# Mutations in a minibinder against MraZ

The target was the bacterial transcriptional regulator MraZ.

Target sequence: MGKSGKTDVTVFRGSFEHTIDEKGRVSIPAKFREIVLGMQDDRLVVTKFILNSHRCLDVYPQAEWERFEQELTKKPRFDEDFLKMENFYLSNAHECLVDRQGRILLPTMLREYAGLKKDVMFTSALGKFRIWDKETWQRYEEESERDLAQNPRLFNSLNV

Starting minibinder: SLLEFAKELLEEAKSQGIKESIEELEDRIKELEEMEEEGEESEEAYSELIFILSIIEAFLSYVEVEKQ

Modelled complex:
Amino acid sequence: MGKSGKTDVTVFRGSFEHTIDEKGRVSIPAKFREIVLGMQDDRLVVTKFILNSHRCLDVYPQAEWERFEQELTKKPRFDEDFLKMENFYLSNAHECLVDRQGRILLPTMLREYAGLKKDVMFTSALGKFRIWDKETWQRYEEESERDLAQNPRLFNSLNV
Amino acid sequence: SLLEFAKELLEEAKSQGIKESIEELEDRIKELEEMEEEGEESEEAYSELIFILSIIEAFLSYVEVEKQ
């Protein structure tokens, strides 16, 4: 029996602008949906995230979320940092199904946390992706470019 | 490299006071570094590194919320 030498690393790539409707429904970018469909699981887990003082949403394929949760069960029960992270990140996580039209419904609480209006940005984060309010993402991107110009060491670490 | 980025994020987490929660991750990063030095690159090593980054980022996001 030969063993597979193929790479199964899930990596999202690219950034895509979409719109969210008044009910909170938004289409998943076609390129991201292809990756999710390749996992044969239409469940996504969405939770709160913040990066350099800008709020957004982290979105995990179900398999990646389960791996993340299993890793956290290895932590000591009384670890204060784990308990605080659990309250922020895990307790606010919601399962969202990708429907037949390739859309998900974002809970109101998460939309309000991230300040989502009509225009949103999907951005890649390696094994997961993020959803931003477009204006918030533009400010984050502008500030990030300024920070890289002032701190070249950070740019070299990213090796981009 | 992605490995160097993970080491930078780990040091940032430690500087923010997140030590006990990530000690195991530090050991795992060291193992991945040793594998790279021996020329052992694999899909599983890349997957593990991406996964470690997600964990560190989750902890850093909480610390940032506390600073607000």

Every structure and outcome here was computed, so statements about binding are predictions with no laboratory measurement behind them.

## Phenylalanine in place of Glu57

We began in the binder's third helix, with phenylalanine in place of Glu57. The glutamate lay against the target's Phe49 and formed salt bridges with its Lys128 and Arg130.

The calculation strongly disfavored this mutation, so the starting design remained the parent, our best design so far. The mutant could not be placed reliably on the target. Probably the two basic side chains needed a negative partner, which an aromatic ring could not supply.

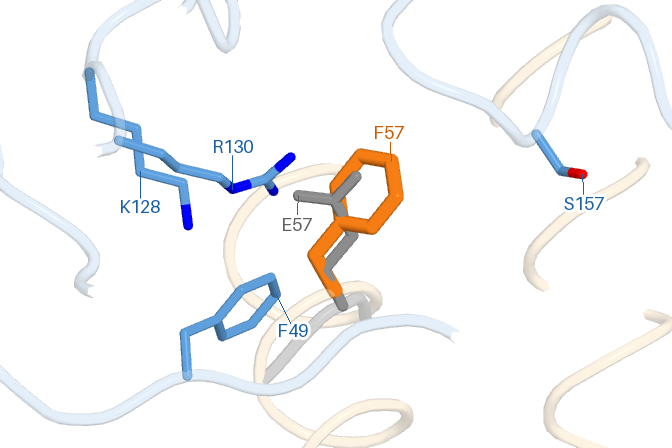
Phenylalanine (orange) in place of binder Glu57 (gray), with target Phe49, Lys128 and Arg130 (blue). Only one of the repeated predictions is pictured each time, with dashes for its possible hydrogen bonds; the text counts only contacts that most of the models share.

## Arginine in place of Tyr46

Earlier in that helix, Tyr46 rested on the target's Val9. This step put arginine there.

The mutant ranked better and became the parent. Arginine leaned on the same valine, so the contacts left the gain unexplained.

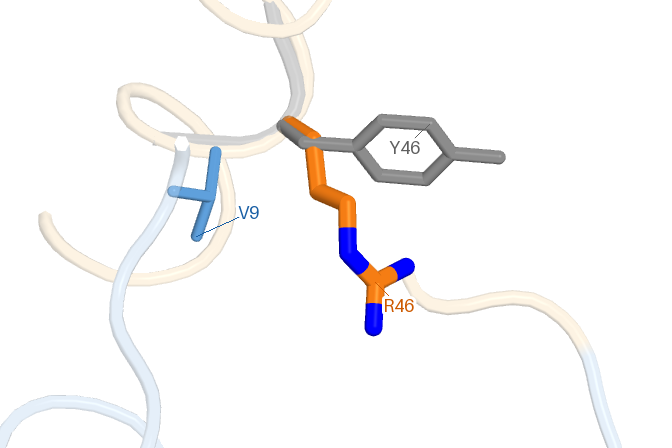
Arginine in place of binder Tyr46, with target Val9.

## Alanine in place of Glu64

The binder's Glu64 touched the target's Ile50 and Asn52 and hydrogen-bonded to the backbone of Asn52 and Ser53. What would alanine do in its place?

By the model, it made the design less likely to bind, and it was dropped. Alanine reached only Ile50. The binder's Tyr62 gained a hydrogen bond to target Lys84, but that apparently did not make up for losing the hold on the loop backbone.

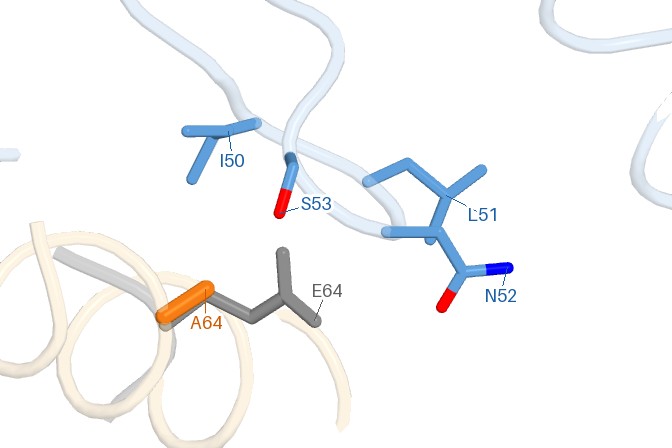
Alanine in place of binder Glu64, with target Ile50, Asn52 and Ser53.

## Tyrosine in place of Leu53

Next came tyrosine in place of Leu53, a third-helix residue that only grazed the target's Leu126.

This ranked worse, and leucine stayed. The ring did make fuller contact with Leu126, but the binder's Glu64 lost its hydrogen bond to the backbone of target Asn52. Extra bulk may have shifted the helix, trading a useful polar contact for packing.

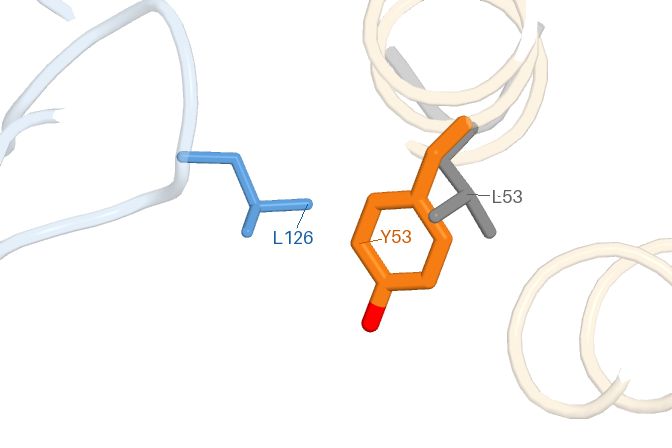
Tyrosine in place of binder Leu53, with target Leu126.

## Aspartate in place of Ala58

Midway along the third helix, Ala58 nestled among the target's Phe68, Met85 and Tyr89. It was changed to aspartate.

The design ranked far worse and was discarded. No trustworthy complex emerged. Burying a carboxylate means stripping away its water, and these largely nonpolar neighbors probably offered little in return.

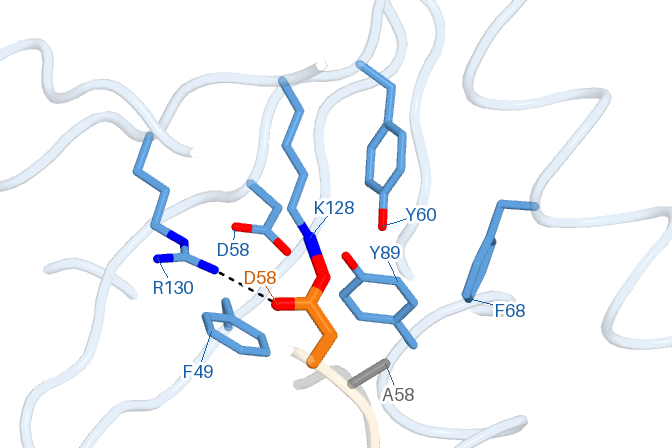
Aspartate in place of binder Ala58, with target residues including Phe68 and Tyr89.

## Arginine in place of Tyr62

One turn along, we had arginine in place of Tyr62. In the parent, this tyrosine hydrogen-bonded to the target's Asp81 and lay across Asp81, Lys84 and Met85.

The model made this mutant much less likely to bind, so tyrosine was kept. Its position on the target was uncertain. Arginine might have paired with Asp81, but it plausibly suffered from losing the ring and bringing positive charge near Lys84.

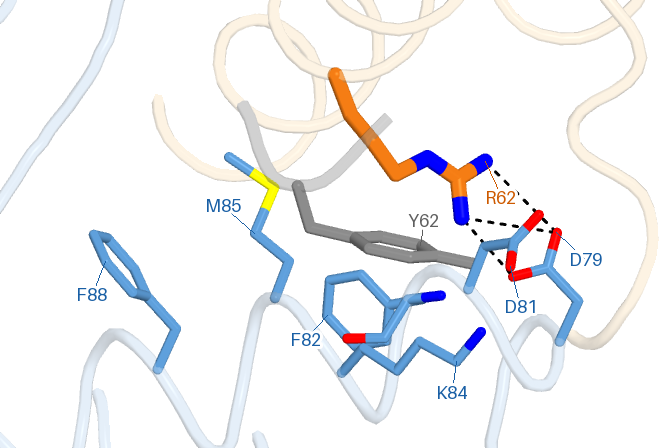
Arginine in place of binder Tyr62, with target residues including Asp81, Lys84 and Met85.

## Threonine in place of Phe51

Phe51, also in the third helix, pressed against Arg67, Phe68 and Glu71 on a target helix. This step substituted threonine.

The calculation strongly favored it, and it joined Arg46 in the parent. Threonine kept those neighbors and added a hydrogen bond to the target's own Glu64. The surroundings rearranged too: the binder's Ile52 met target Glu71, and its Glu48 switched its salt bridge from target Arg67 to Lys74, coming close to the like-charged Glu71. The binder's Glu24 left an unfavorable approach to that same glutamate, while its Arg28 lost a salt bridge to it. A small hydroxyl-bearing residue probably suited this partly charged surface and let the helices settle differently.

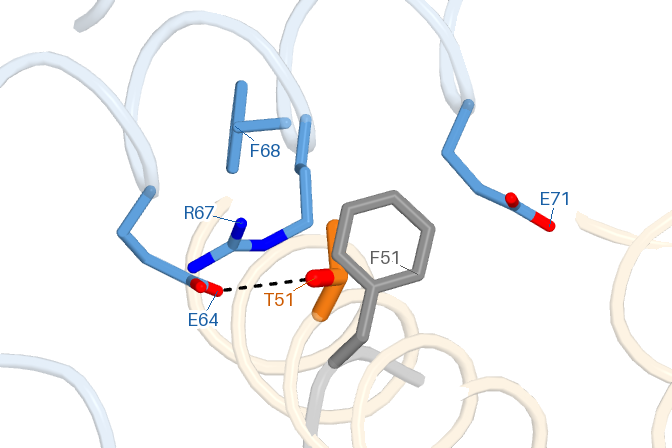
Threonine in place of binder Phe51, with target Glu64, Arg67, Phe68 and Glu71.

## Alanine in place of Val65

Near the binder's C-terminus, the mutation was alanine in place of Val65, which touched the target's Phe88.

Binding became more likely, by the model, and alanine was carried forward. It still met Phe88. Now the binder's Ser61 hydrogen-bonded to the backbone of target Ile50, and its Glu64 gained packing and a side-chain hydrogen bond with target Ser53. Binder Phe5 lost contact with target Leu158, and binder Ser54 lost a hydrogen bond to target Lys128. The smaller residue may have let this end of the helix approach the target loop more closely.

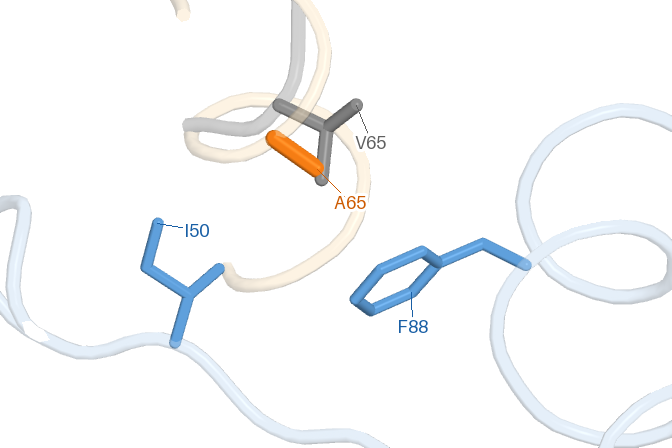
Alanine in place of binder Val65, with target Ile50 and Phe88.

## Glutamine in place of Ser1

At the binder's other end, Ser1 just brushed the target's Asn159. It became glutamine.

The ranking hardly moved, and the parent stood. Glutamine found no lasting partner, suggesting that this terminus contributed little.

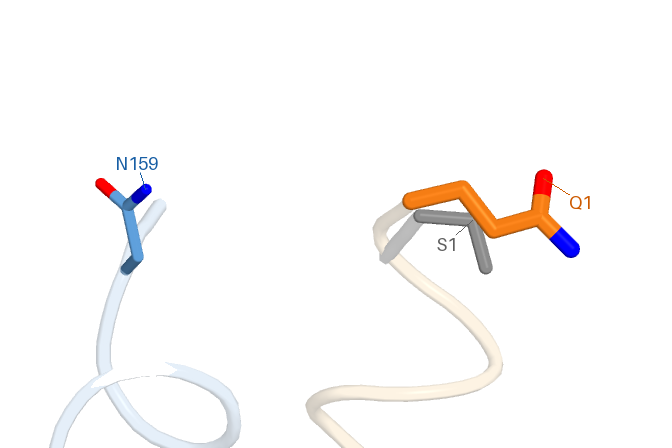
Glutamine in place of binder Ser1, with target Asn159.

## Histidine in place of Phe59

Back in the third helix, we had histidine in place of Phe59, whose ring sat among the target's Leu72, Asp81, Phe82 and Met85.

The calculation disfavored the exchange, and it was not kept. Histidine retained only Phe82 and Met85. The binder's Ile18 also lost target Asp81, and its Ser21 gave up hydrogen bonds to target Asp79 and the Phe82 backbone, though it gained one to Lys75. A smaller, more polar ring probably filled this greasy pocket less well.

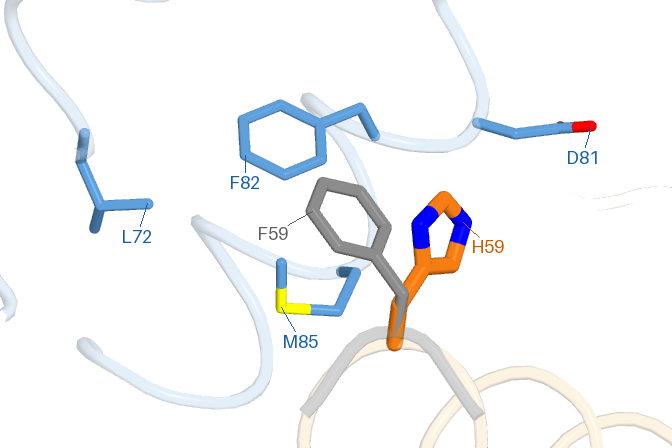
Histidine in place of binder Phe59, with target Leu72, Asp81, Phe82 and Met85.

## Lysine in place of Glu43

Early in the third helix, Glu43 lay against the target's Asp8, acid beside acid. Lysine reversed that charge.

The design ranked about the same, so glutamate stayed. Lysine only skimmed target Thr7, Asp8 and Val9 and formed no salt bridge. Water may have screened the original repulsion, leaving little to gain.

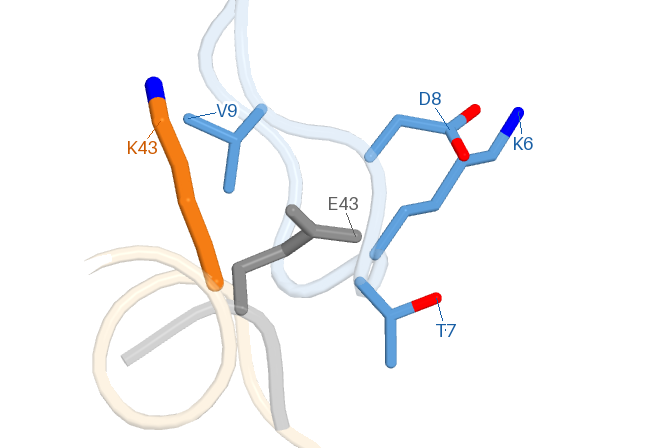
Lysine in place of binder Glu43, with target Thr7, Asp8 and Val9.

## Histidine in place of Phe5

The next step put histidine in place of Phe5, a first-helix residue that by now had no persistent contact with the target.

The calculation was indifferent, and the parent was retained. Histidine did not engage the target either, which probably explained the result.

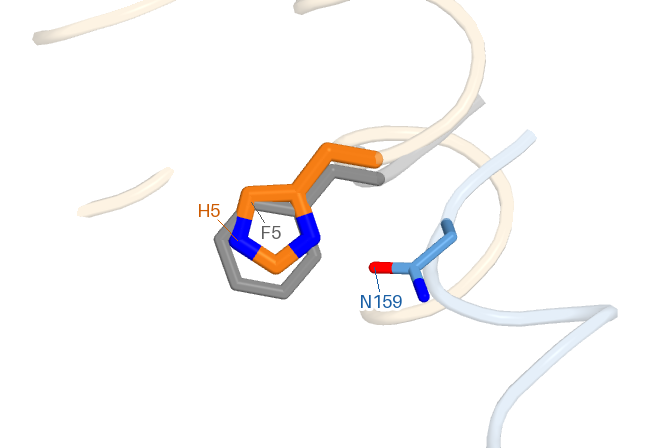
Histidine in place of binder Phe5, with target Asn159.

## Aspartate in place of Glu8

In the same helix, Glu8 lightly touched the target's Ser157. It was shortened to aspartate.

By the model, binding was about as likely as before, and the mutation was left behind. The faint contact disappeared, apparently at no cost.

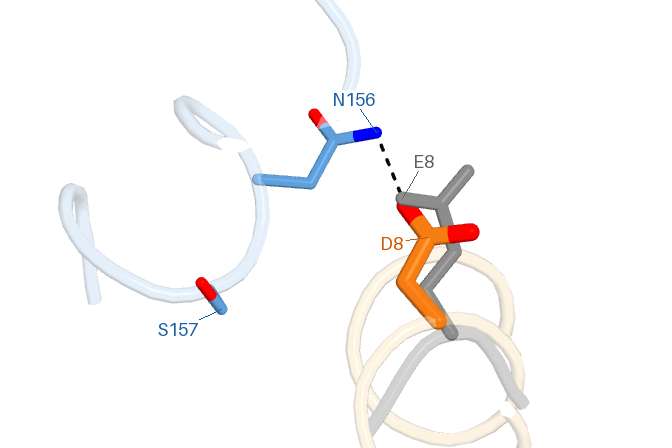
Aspartate in place of binder Glu8, with target Asn156 and Ser157.

## Arginine in place of Glu23

In the second helix came arginine in place of Glu23, which had no regular partner on the target.

This ranked level with the parent and was not adopted. Arginine also stayed clear of the target, so the charge here seemed to matter little.

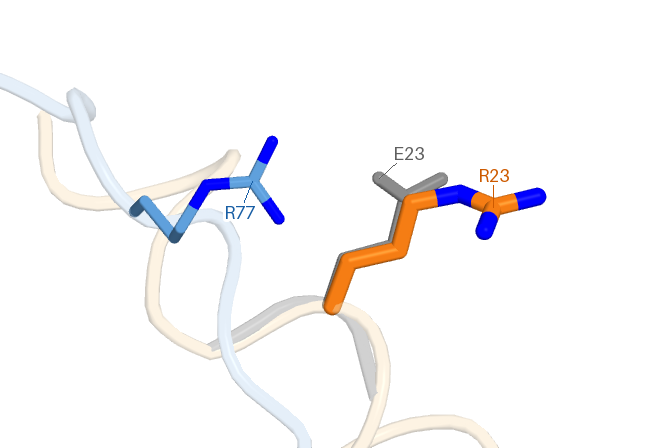
Arginine in place of binder Glu23, with target Arg77.

## Lysine in place of Glu64

The binder's Glu64 now lay against the target's Ile50, Asn52 and Ser53, hydrogen-bonding to both the backbone and side chain of Ser53. This time it became lysine.

The mutation was strongly disfavored by the calculation and set aside. Lysine made only a hydrogen bond to Asn52, and other contacts slipped, including the packing of binder Glu66 on target Lys84. Backbone amides donate hydrogen bonds, and lysine, like alanine, had no side-chain acceptor to offer them. That was a likely reason both fared poorly.

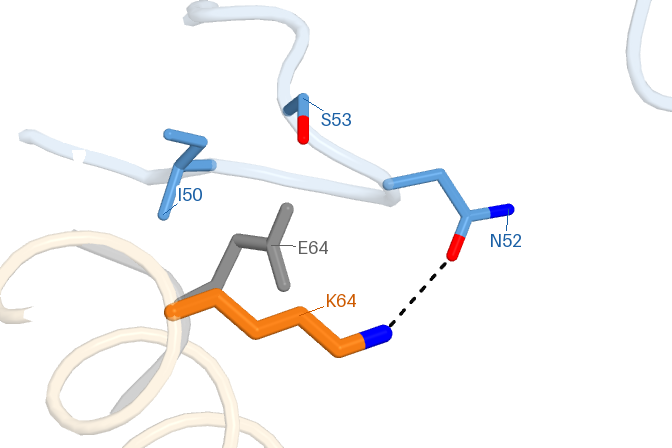
Lysine in place of binder Glu64, with target Ile50, Asn52 and Ser53.

## Aspartate in place of Glu64

Then we had aspartate in place of the same binder glutamate, with its hold on the target's Ile50, Asn52 and Ser53.

The two designs ranked alike, and glutamate remained. Aspartate touched Ile50 and Asn52 and hydrogen-bonded to the backbone of Asn52 and Ser53. Taken together, the variants suggested that the carboxylate mattered more than its exact reach.

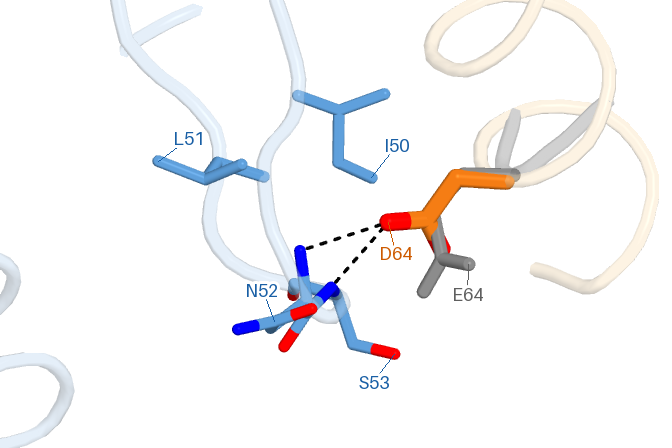
Aspartate in place of binder Glu64, with target Ile50, Asn52 and Ser53.

## Phenylalanine in place of Leu25

Leu25, in the second helix, made glancing contact with the target's Glu71. Phenylalanine took its place.

The model found binding neither more nor less likely, so the parent was unchanged. The ring lay on target Glu71 and Arg77, but the binder's Ile52 lost its contact with Glu71. Gain and loss may have canceled.

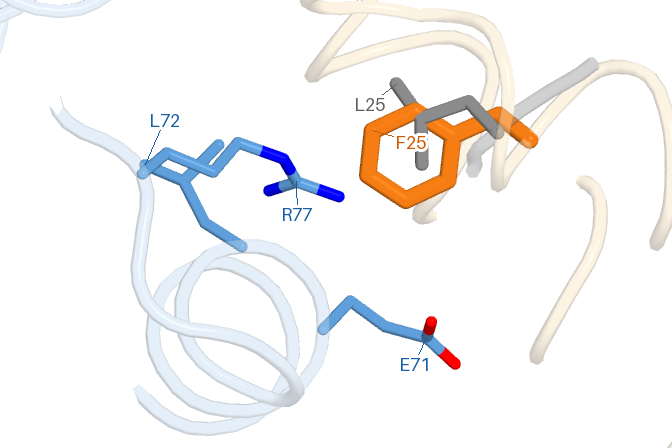
Phenylalanine in place of binder Leu25, with target Glu71, Leu72 and Arg77.

## Valine in place of Ser61

This step put valine in place of Ser61, a third-helix residue that touched the target's Phe49 and hydrogen-bonded to the backbone of its Ile50.

The mutant ranked worse, and serine was kept. Valine packed more widely, against target Phe49, Ile50, Phe88 and Tyr89, but the hydrogen bond was gone. The binder's Tyr62 also lost target Phe88, and its Glu64 no longer packed against target Ser53. The branched side chain probably crowded a spot better suited to a small hydroxyl.

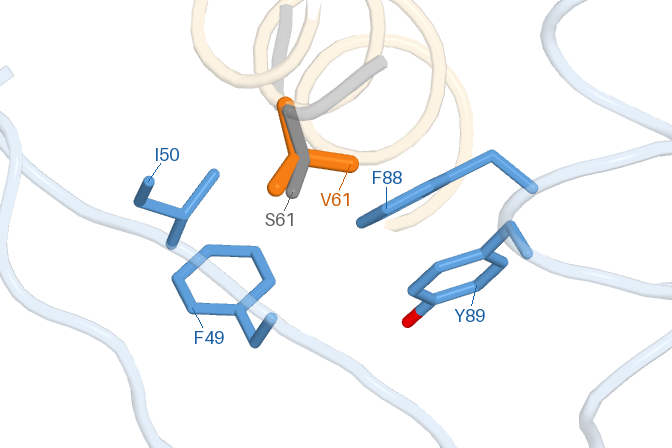
Valine in place of binder Ser61, with target Phe49, Ile50, Phe88 and Tyr89.

## Alanine in place of Glu24

In the second helix, Glu24 rested on the target's Lys75 and formed a salt bridge with its Arg77. It was trimmed to alanine.

The calculation showed no real preference, and the parent stayed. Alanine kept Lys75 but lost the salt bridge, which was perhaps too exposed to water to be worth much.

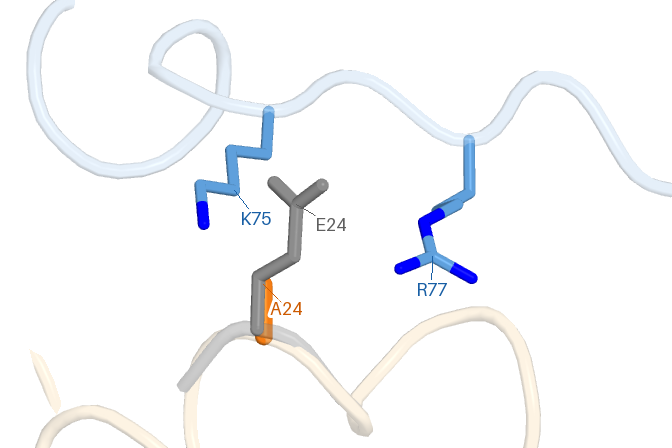
Alanine in place of binder Glu24, with target Lys75 and Arg77.

## The resulting design

The best design carried arginine in place of Tyr46, threonine in place of Phe51 and alanine in place of Val65. It ranked far better than the start, and its interface was predicted with confidence.

Final minibinder: SLLEFAKELLEEAKSQGIKESIEELEDRIKELEEMEEEGEESEEARSELITILSIIEAFLSYVEAEKQ

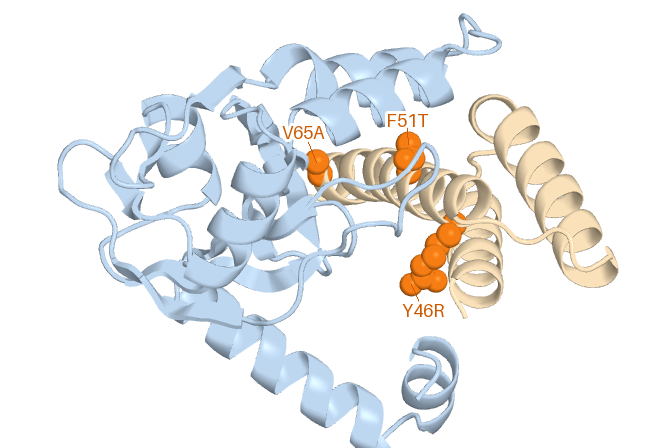
The final complex, with the target in pale blue, the binder in pale orange and the side chains that differ from the start as orange spheres.

## What the predictions favored against MraZ

The binder's third helix carried most of the modelled interface. At its center, the predictions favored a small nonpolar Ala58 against target Phe68, Met85 and Tyr89, a hydrophobic Phe59 by target Leu72 and Phe82, and Tyr62 bridging target Asp81, Lys84 and Met85. They also favored acids at two sites: binder Glu57 facing target Lys128 and Arg130, and either glutamate or aspartate at binder position 64, facing the Asn52–Ser53 loop.

Smaller residues often did better. The calculation preferred the hydrogen-bonding Thr51 and Ser61 and the compact Ala65 to bulkier alternatives. It also preferred Arg46, for reasons the contacts did not reveal. The mutations tried at the N-terminus, in the first two helices and at position 43 made little difference.

The predictions argued against charge at binder positions 58 and 62, a more polar ring at 59, added bulk at 53 or 61, and removing the acid at 57 or 64. In particular, they gave no reward for extra packing that came at the expense of a hydrogen bond to the target's backbone.